# Designing an antibody against a helix-turn-helix protein

The target is a helix-turn-helix protein from Hyphomicrobiales, possibly a single domain of it: MAGVNVVLGAQLKAARALAGWSQGDLAERSGVGRSTIRNFEAGQSTPQLANLQTLQRTLEAAGVEFTNGDAPGVRYLGPPRDTTA

The starting antibody Fv, with each chain numbered sequentially: VH: QVQLQESGPGLVKPSETLSLTCTVSGYSMKNPGFWGWIRQPPGKGLEWIGSITVGGSTEYNPSLKTRVTISVDTSKNQFSLKLSSVTAADTAVYYCARIGVQFSLEFKQLFEWFFIWGQGTMVTVSS VL: QSALTQPPSASGSPGQSVTISCTGTSSDVSVYKYVSWYQQHPGKAPKLMIYEVTKRPSGVPDRFSGSKSGNTASLTVSGLQAEDEADYYCSSTLSGGVTVFGGGTKLTVL

Predicted structure:
Amino acid sequence: MAGVNVVLGAQLKAARALAGWSQGDLAERSGVGRSTIRNFEAGQSTPQLANLQTLQRTLEAAGVEFTNGDAPGVRYLGPPRDTTA
Amino acid sequence: QVQLQESGPGLVKPSETLSLTCTVSGYSMKNPGFWGWIRQPPGKGLEWIGSITVGGSTEYNPSLKTRVTISVDTSKNQFSLKLSSVTAADTAVYYCARIGVQFSLEFKQLFEWFFIWGQGTMVTVSS
Amino acid sequence: QSALTQPPSASGSPGQSVTISCTGTSSDVSVYKYVSWYQQHPGKAPKLMIYEVTKRPSGVPDRFSGSKSGNTASLTVSGLQAEDEADYYCSSTLSGGVTVFGGGTKLTVL
């Protein structure tokens, strides 16, 4: 899946937890249906690419980074700082 | 420029409770985040004490777990350490730190690193 | 539980490379997954030099590099300078979310 690092429901569940969000919070912030989020996290379905991209961007805005390849997972340092030099 | 500063008494009597506060500036602790305490006895290595999220979830060093409490006060932008029933073995420099985490799907656990440290405060346990 | 083992000392001359090892136990494989490294000058707080085995925070010179092979992580300091003389600690997380540090290595610049 080009341009998307969130490929497993377990990644999304971990990312939500690190951001401090419920499934409902993520649904509200992303505009992706709660049942879509729930089913993905349970391993029962994979959302369309556009929904995956939206979920990923929503969580990236909260300071989450999805990792893939040899080390699938989630990194968290906190929300990005909007600072200028 | 997130900065952390430890504060508290430098001298604590045996059997009493060591109490330290870390004040965070440049970052609101109302945001999600991970925060930790590390200590270093004079001339010795670093020892992790524990970590806390702003939501109150804690992890403690098993060797200290029965005596340690870490808490957060977001209204003061602070987190704190209490270590009860201290002895001379608890004499150390105490550091607070901001924690970065990586959740690994393979291991289904968080891995932590301490990317911002306070200056440290020396606590001596002496009668 | 045995955690992370470092040599107590290492040394090198200015301009040379020095490698410091950090070896975990095989019984807790999570300790090998992600290793971080800290530099500490006397009387100062530790400073993060490497996280996630190989990554450098902003402001850490690229002459500091990390790697791992099997159950051993390594910190390599190339182009050794006098200011690199310090204590170096590795760290990782055991099963159950317990963070541990190695015993530390005193690096001397000859």
């Amino acid at each position: 899946m080009a341009g998307v690092n969130v490929v497993l429901g377990a990644q999304l569940k971990a990312a939500r937890a690190l951001a401090g969000w419920s499934q409902g919070d993520l649904a509200e912030r992303s505009g992706v249906g709660r049942s879509t989020i729930r089913n993905f996290e349970a391993g029962q379905s994979t959302p369309q690419l556009a929904n995956l991209q939206t979920l990923q961007r929503t969580l990236e805005a909260a300071g989450v980074e999805f990792t893939n390849g040899d080390a699938p997972g989630v990194r968290y340092l906190g929300p990005p700082r909007d600072t200028t030099a | 420029q997130v900065q952390l500063q430890e504060s508290g008494p430098g001298l604590v009597k045996p059997s009493e409770t060591l109490s330290l506060t870390c004040t965070v500036s440049g970052y609101s602790m109302k945001n999600p985040g991970f925060w930790g305490w590390i200590r270093q006895p004079p001339g010795k290595g670093l020892e992790w004490i524990g970590s806390i999220t702003v939501g109150g979830s804690t992890e403690y060093n098993p060797s200290l777990k029965t005596r340690v409490t870490i808490s957060v006060d977001t209204s003061k932008n602070q987190f704190s350490l209490k270590l009860s029933s201290v002895t001379a073995a608890d004499t150390a420099v105490y550091y607070c730190a901001r924690i970065g985490v990586q959740f690994s799907l393979e291991f289904k656990q968080l891995f932590e690193w301490f990317f911002i440290w306070g200056q440290g405060t020396m606590v001596t346990v002496s009668s | 539980q045995s955690a992370l083992t470092q040599p107590p000392s290492a040394s090198g001359s200015p301009g040379q490379s020095v490698t410091i090892s950090c070896t975990g136990t095989s019984s807790d494989v999570s300790v090998y997954k992600y290793v971080s490294w800290y530099q500490q000058h006397p009387g100062k707080a530790p400073k993060l030099m490497i996280y996630e085995v190989t990554k450098r925070p902003s402001g850490v010179p690229d002459r500091f590099s990390g790697s791992k092979s099997g159950n051993t992580a390594s910190l390599t300091v190339s182009g050794l300078q006098a200011e690199d003389e310090a204590d170096y600690y590795c760290s990782s997380t055991l099963s159950g979310g317990v963070t541990v540090f190695g015993g530390g290595t005193k690096l001397t610049v000859l």

All structures and effects on binding here are computational predictions, not measurements.

## Trial 1

Does a variant with heavy-chain Phe34 to Ile and Leu105 to Phe outperform its parent, the starting design? No, it is predicted to bind far worse. In the parent, Phe34 rests against target Leu18 and Tyr76, while Leu105 touches target Ala10, Gln11 and Pro72. The variant cannot be placed reliably, so the cause stays open.

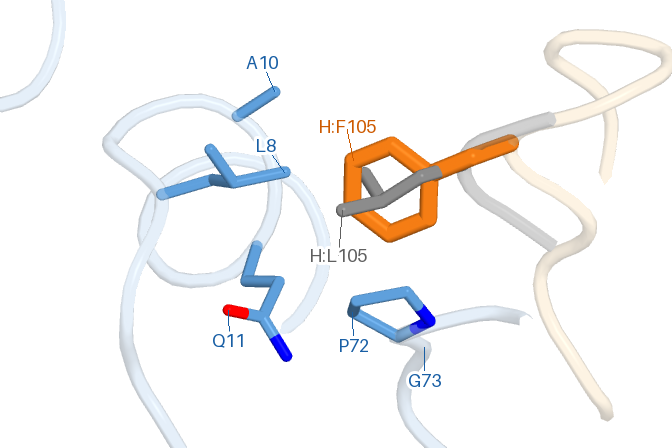
Heavy-chain Leu105 to Phe, old side chain gray and new orange, with target Ala10, Gln11 and Pro72 in blue. Only one of the repeated predictions is pictured each time, with dashes for its possible hydrogen bonds; the discussion ignores those that don't recur across predictions.

## Trial 2

Suppose we introduce heavy-chain Tyr27 to Glu and light-chain Tyr34 to Met: what happens? Predicted binding stays put, and the parent remains. Position 27 loosens its contact with target Pro79, while Met34 makes fuller contact with target Ala71. The changes may cancel, or both may matter little.

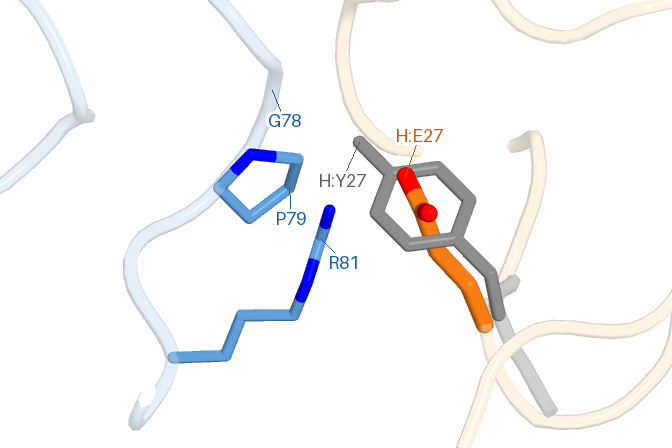
Heavy-chain Tyr27 to Glu, with target Gly78, Pro79 and Arg81.

## Trial 3

What would you expect from heavy-chain Gly26 to Asp, Phe34 to Val and Phe103 to Leu? Expect weaker binding. Gly26 has no steady partner, but Phe103 covers target Ala14 and pairs its backbone with target Val74. No dependable pose emerges, though shrinking two interface aromatics plausibly leaves gaps.

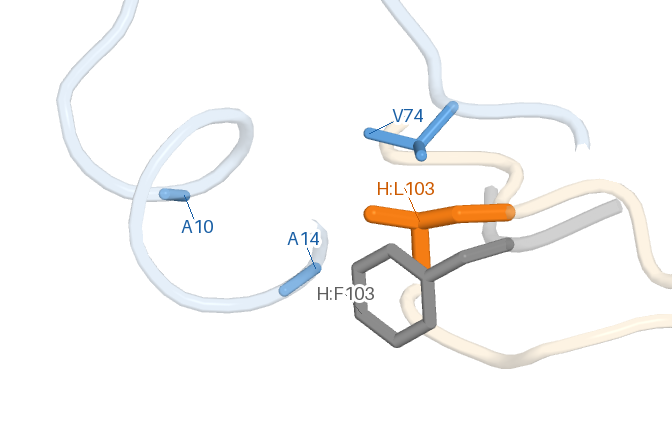
Heavy-chain Phe103 to Leu, with target Ala10, Ala14 and Val74.

## Trial 4

Would heavy-chain Pro32 to Lys and Phe115 to Tyr, with light-chain Lys55 to Glu, hurt binding? No, they are predicted to help, and this variant becomes the parent.

Tyr115 keeps the contact with target Leu77, adds a hydrogen bond to its backbone and reaches target Gly78 and Pro79. Glu55 only grazes target Arg75, but removes a positive charge that probably repelled it. Lys32 touches target Ala19 more lightly than proline did. The pose shifts, sacrificing some contacts, including heavy-chain Leu105's backbone bond to target Pro72. No replacement can be credited alone.

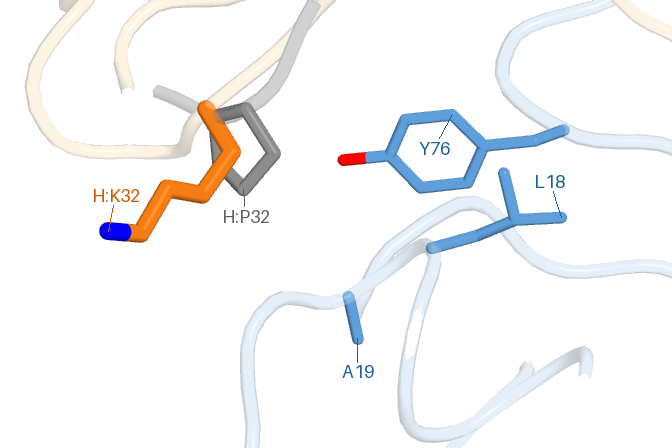
Heavy-chain Pro32 to Lys, with target Leu18, Ala19 and Tyr76.

## Trial 5

Do heavy-chain Gly100 to Leu, Leu105 to Phe and Leu110 to Ile improve on the new parent? No, predicted binding is far weaker. Gly100 lies near target Tyr76, Leu77 and Gly78, and Leu110 brushes target Leu18. Added bulk at 100 or 105 may crowd the interface, but there is no reliable pose to check.

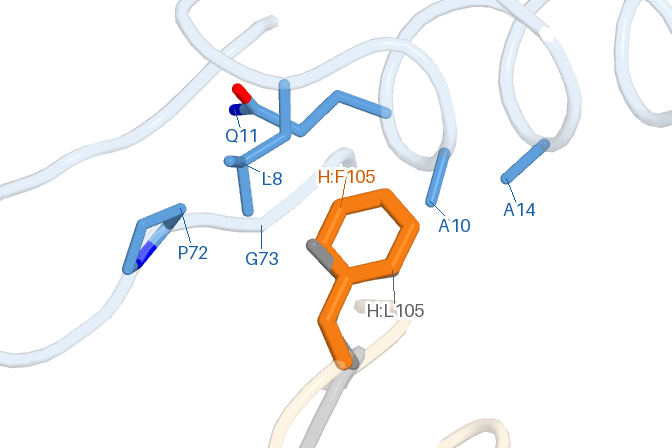
Heavy-chain Leu105 to Phe, with target Ala10, Ala14 and Pro72.

## Trial 6

What happens with heavy-chain Leu105 to Phe and light-chain Ser58 to Leu? Predicted binding decreases. Phe105 keeps leucine's contacts with target Ala10 and Pro72 and adds target Gln11, Ala14 and Gly73. Position 58 retains its packing and backbone bond with target Pro80. These contacts do not explain the decline: touching more need not help.

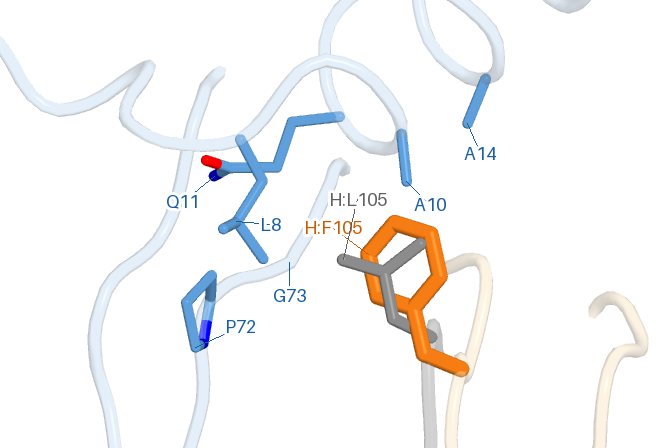
Heavy-chain Leu105 to Phe, with target Ala10, Gln11, Ala14, Pro72 and Gly73.

## Trial 7

What should we expect from heavy-chain Met29 to Ile and Lys32 to Arg, plus light-chain Glu55 to Lys? Weaker binding is predicted. Position 29 still has no steady partner, and Arg32, like lysine, only skims the target. Lys55 again puts a positive charge beside target Arg75. Repulsion would fit trial 4, although the pose also moves.

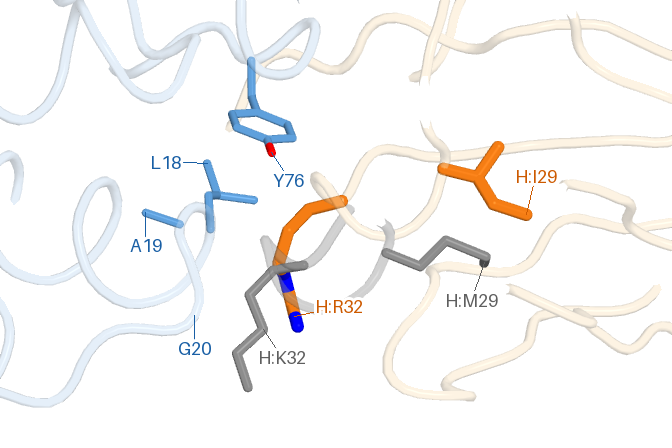
Heavy-chain Lys32 to Arg and Met29 to Ile, with target Leu18, Ala19 and Tyr76.

## Trial 8

Would heavy-chain Tyr27 to Asn, Val101 to Phe and Leu110 to Ile hurt? Yes, they are predicted to hurt badly. Tyr27 and Leu110 make only glancing contacts, whereas Val101 lies against target Tyr76, their backbones hydrogen-bonded. The variant's placement is uncertain, but a ring may be too large for that pairing.

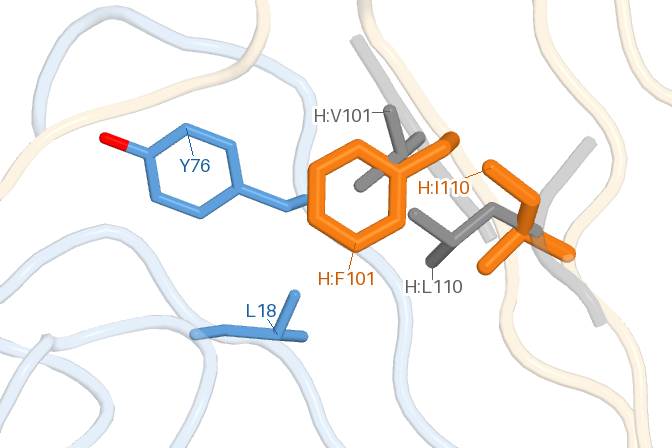
Heavy-chain Val101 to Phe and Leu110 to Ile, with target Leu18 and Tyr76.

## Trial 9

Can heavy-chain Tyr27 to Leu, Gln102 to Arg and Phe103 to Pro beat the parent? No, modelled binding is far worse. Gln102 hydrogen-bonds to target Thr67 and the backbone of target Val74 and Arg75, an arrangement the longer arginine may not reproduce. Proline lacks both Phe103's aromatic ring and the amide hydrogen used in strand pairing. Without a trustworthy pose, both explanations remain inferences.

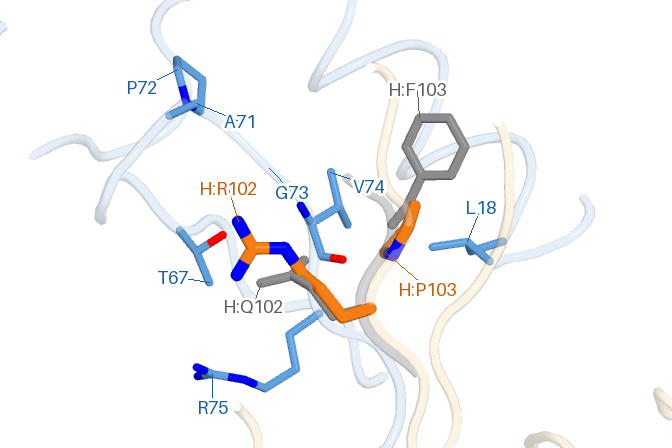
Heavy-chain Phe103 to Pro and Gln102 to Arg, overlaid on the parent's pose, with target Thr67, Val74 and Arg75.

## Trial 10

Say we introduce heavy-chain Gly100 to Phe and Val101 to Tyr: what follows? Predicted binding drops steeply. Two small residues beside target Tyr76 become aromatics, and no convincing pose results. Together with trials 5 and 8, this suggests little spare room here.

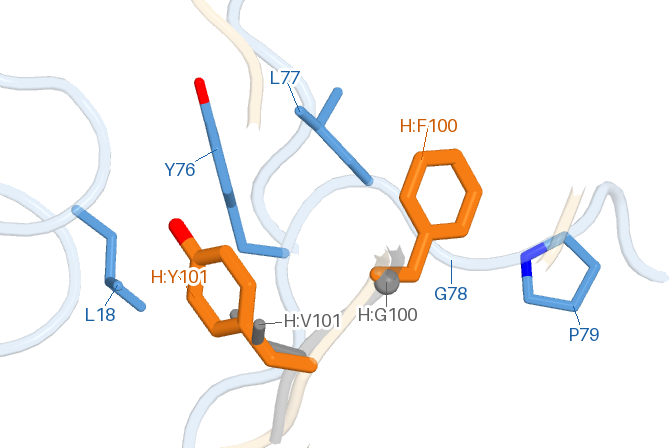
Heavy-chain Val101 to Tyr and Gly100 to Phe, overlaid on the parent's pose, with target Leu18, Tyr76 and Leu77.

## Trial 11

What would you expect of heavy-chain Tyr27 to Glu and Leu105 to Arg? Expect much weaker binding. Glu27 is tolerated in trial 2, on the earlier parent, so suspicion falls on Arg105. Its placement is unresolved, but a charge seems ill suited to leucine's nonpolar site on target Ala10 and Pro72.

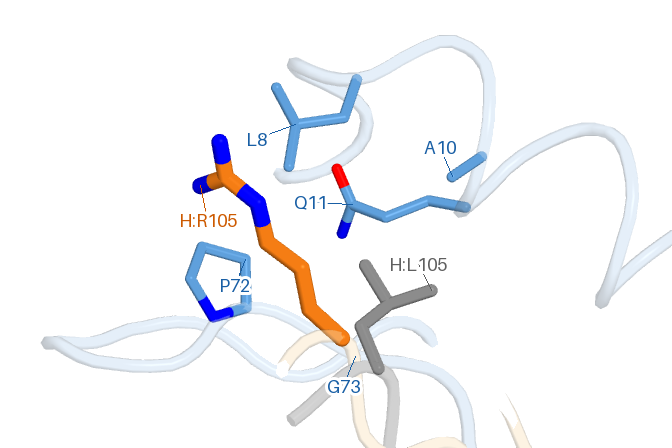
Heavy-chain Leu105 to Arg, with target Ala10, Gln11 and Pro72.

## Trial 12

Would heavy-chain Gly33 to Ser and Thr53 to Leu hurt binding? No, they are predicted to help greatly, and both carry forward into the new parent.

Ser33, like the glycine, only brushes target Leu77, and position 53 has no steady target contact before or after. Yet the pose moves: heavy-chain Tyr27 and Lys32 gain hydrogen bonds to the backbones of target Pro79 and Ala17, respectively, and heavy-chain Asn31 settles against that same proline. Heavy-chain Tyr115 loses its hydrogen bond and heavy-chain Trp113 some packing. The benefit is probably indirect, perhaps through reshaping the first heavy-chain loop, since serine restricts a backbone more than glycine does.

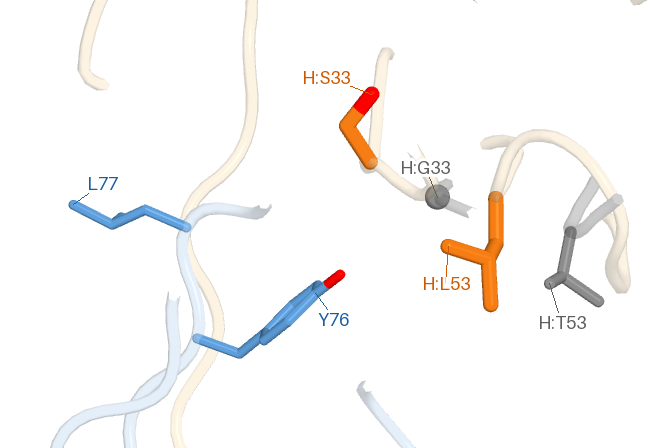
Heavy-chain Gly33 to Ser and Thr53 to Leu, with target Tyr76 and Leu77.

## Trial 13

Do heavy-chain Gly26 to Pro, Tyr27 to Phe and Arg98 to Ile outperform this parent? No, they are predicted to underperform. Tyr27 and Arg98 hydrogen-bond to the target backbone at Pro79 and Leu77. Their nonpolar successors merely lean on target Pro79, while Pro26 loses a faint contact with target Arg81. The missing bonds may matter, though the pose changes too.

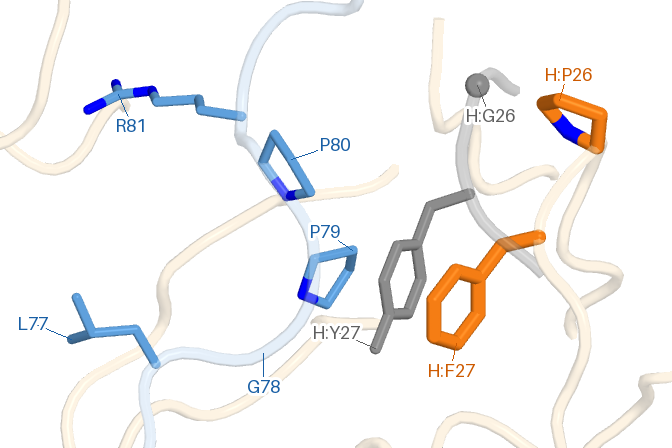
Heavy-chain Tyr27 to Phe and Gly26 to Pro, with target Leu77, Pro79 and Arg81.

## Trial 14

What happens if we combine heavy-chain Tyr115 to Arg with light-chain Glu52 to Asp? Computed binding falls sharply. The contacts offer little explanation: Asp52 keeps the salt bridge to target Arg75, and Arg115 still touches target Leu77, even adding a hydrogen bond. Elsewhere, heavy-chain Lys32 and Gln102 lose bonds to the target backbone at Leu18 and Arg75, which may contribute.

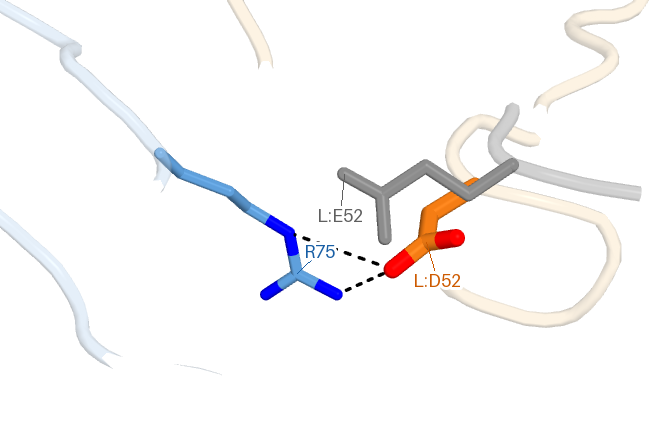
Light-chain Glu52 to Asp, with target Arg75.

## Trial 15

What do you expect from heavy-chain Phe103 to Tyr, Leu105 to Ser and Tyr115 to Asp? Far weaker binding is predicted. Tyr103 preserves the old contacts, and Asp115 still meets target Leu77, but Ser105 trades packing against target Ala10 and Pro72 for hydrogen bonds to that proline. Small polar groups probably cover these nonpolar patches poorly. Heavy-chain Lys32, Arg98 and Gln102 also lose hydrogen bonds.

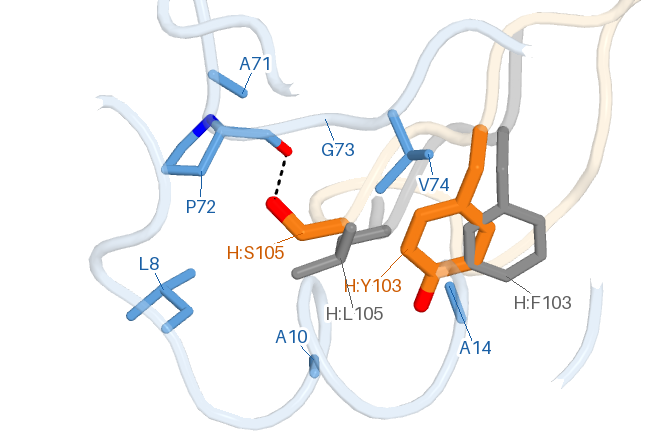
Heavy-chain Phe103 to Tyr and Leu105 to Ser, with target Ala10, Ala14, Pro72 and Val74.

## Trial 16

Would heavy-chain Phe34 to Lys and Leu105 to Trp hurt? Yes, severely, by prediction. A charge replaces the ring beside target Leu18 and Tyr76, and tryptophan may overfill the site at target Ala10 and Pro72. The variant has no settled pose, and either replacement could be responsible.

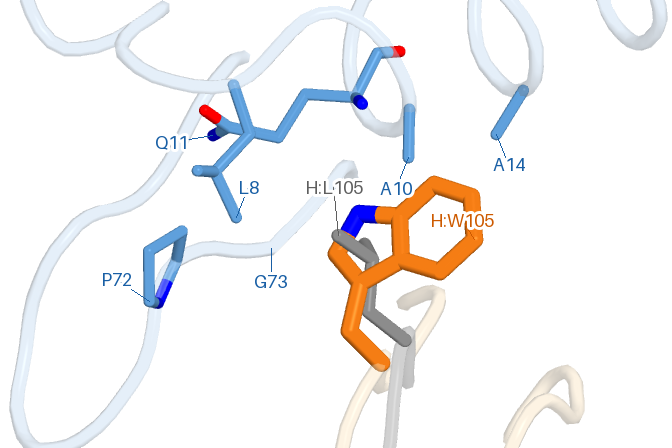
Heavy-chain Leu105 to Trp, with target Ala10, Ala14 and Pro72.

## What this target wants

The best design comes from trial 12 and is predicted to bind far better than the start. It carries heavy-chain Pro32 to Lys, Gly33 to Ser, Thr53 to Leu and Phe115 to Tyr, plus light-chain Lys55 to Glu.

Its sequence: VH: QVQLQESGPGLVKPSETLSLTCTVSGYSMKNKSFWGWIRQPPGKGLEWIGSILVGGSTEYNPSLKTRVTISVDTSKNQFSLKLSSVTAADTAVYYCARIGVQFSLEFKQLFEWFYIWGQGTMVTVSS VL: QSALTQPPSASGSPGQSVTISCTGTSSDVSVYKYVSWYQQHPGKAPKLMIYEVTERPSGVPDRFSGSKSGNTASLTVSGLQAEDEADYYCSSTLSGGVTVFGGGTKLTVL

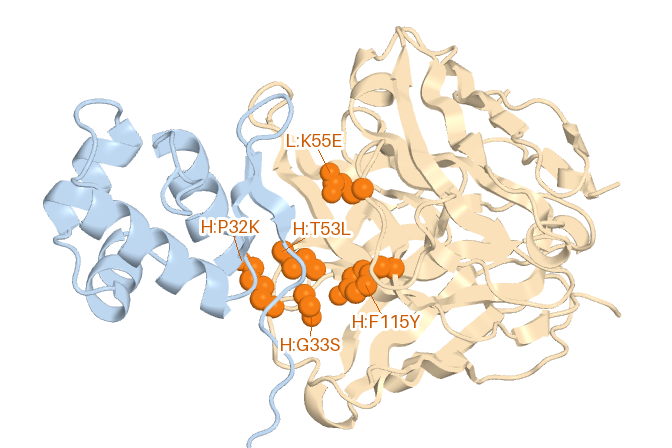
The final complex, target pale blue and binder pale orange, with side chains that differ from the start as orange spheres.

The predictions favor a third heavy-chain loop that pairs with the target strand from Val74 to Tyr76, using small Gly100 and Val101, hydrogen-bonding Gln102, aromatic Phe103 and medium-sized, nonpolar Leu105. Around it, heavy-chain aromatics Phe34, Trp113 and Tyr115 cover target Leu18, Tyr76 and Leu77. Heavy-chain Tyr27, Lys32 and Arg98 donate hydrogen bonds to the target backbone, and the heavy-chain pair Ser33 and Leu53 seems to help indirectly. Charges are complementary: light-chain Glu52 meets target Arg75, and light-chain Lys33 meets target Asp70.

Because every trial combines replacements, single-position rules are tentative. Still, the predictions disfavor added bulk at heavy-chain 100, 101 and 105, a polar residue at heavy-chain 105, loss of the rings at heavy-chain 34, 103 and 115, and a positive charge beside target Arg75.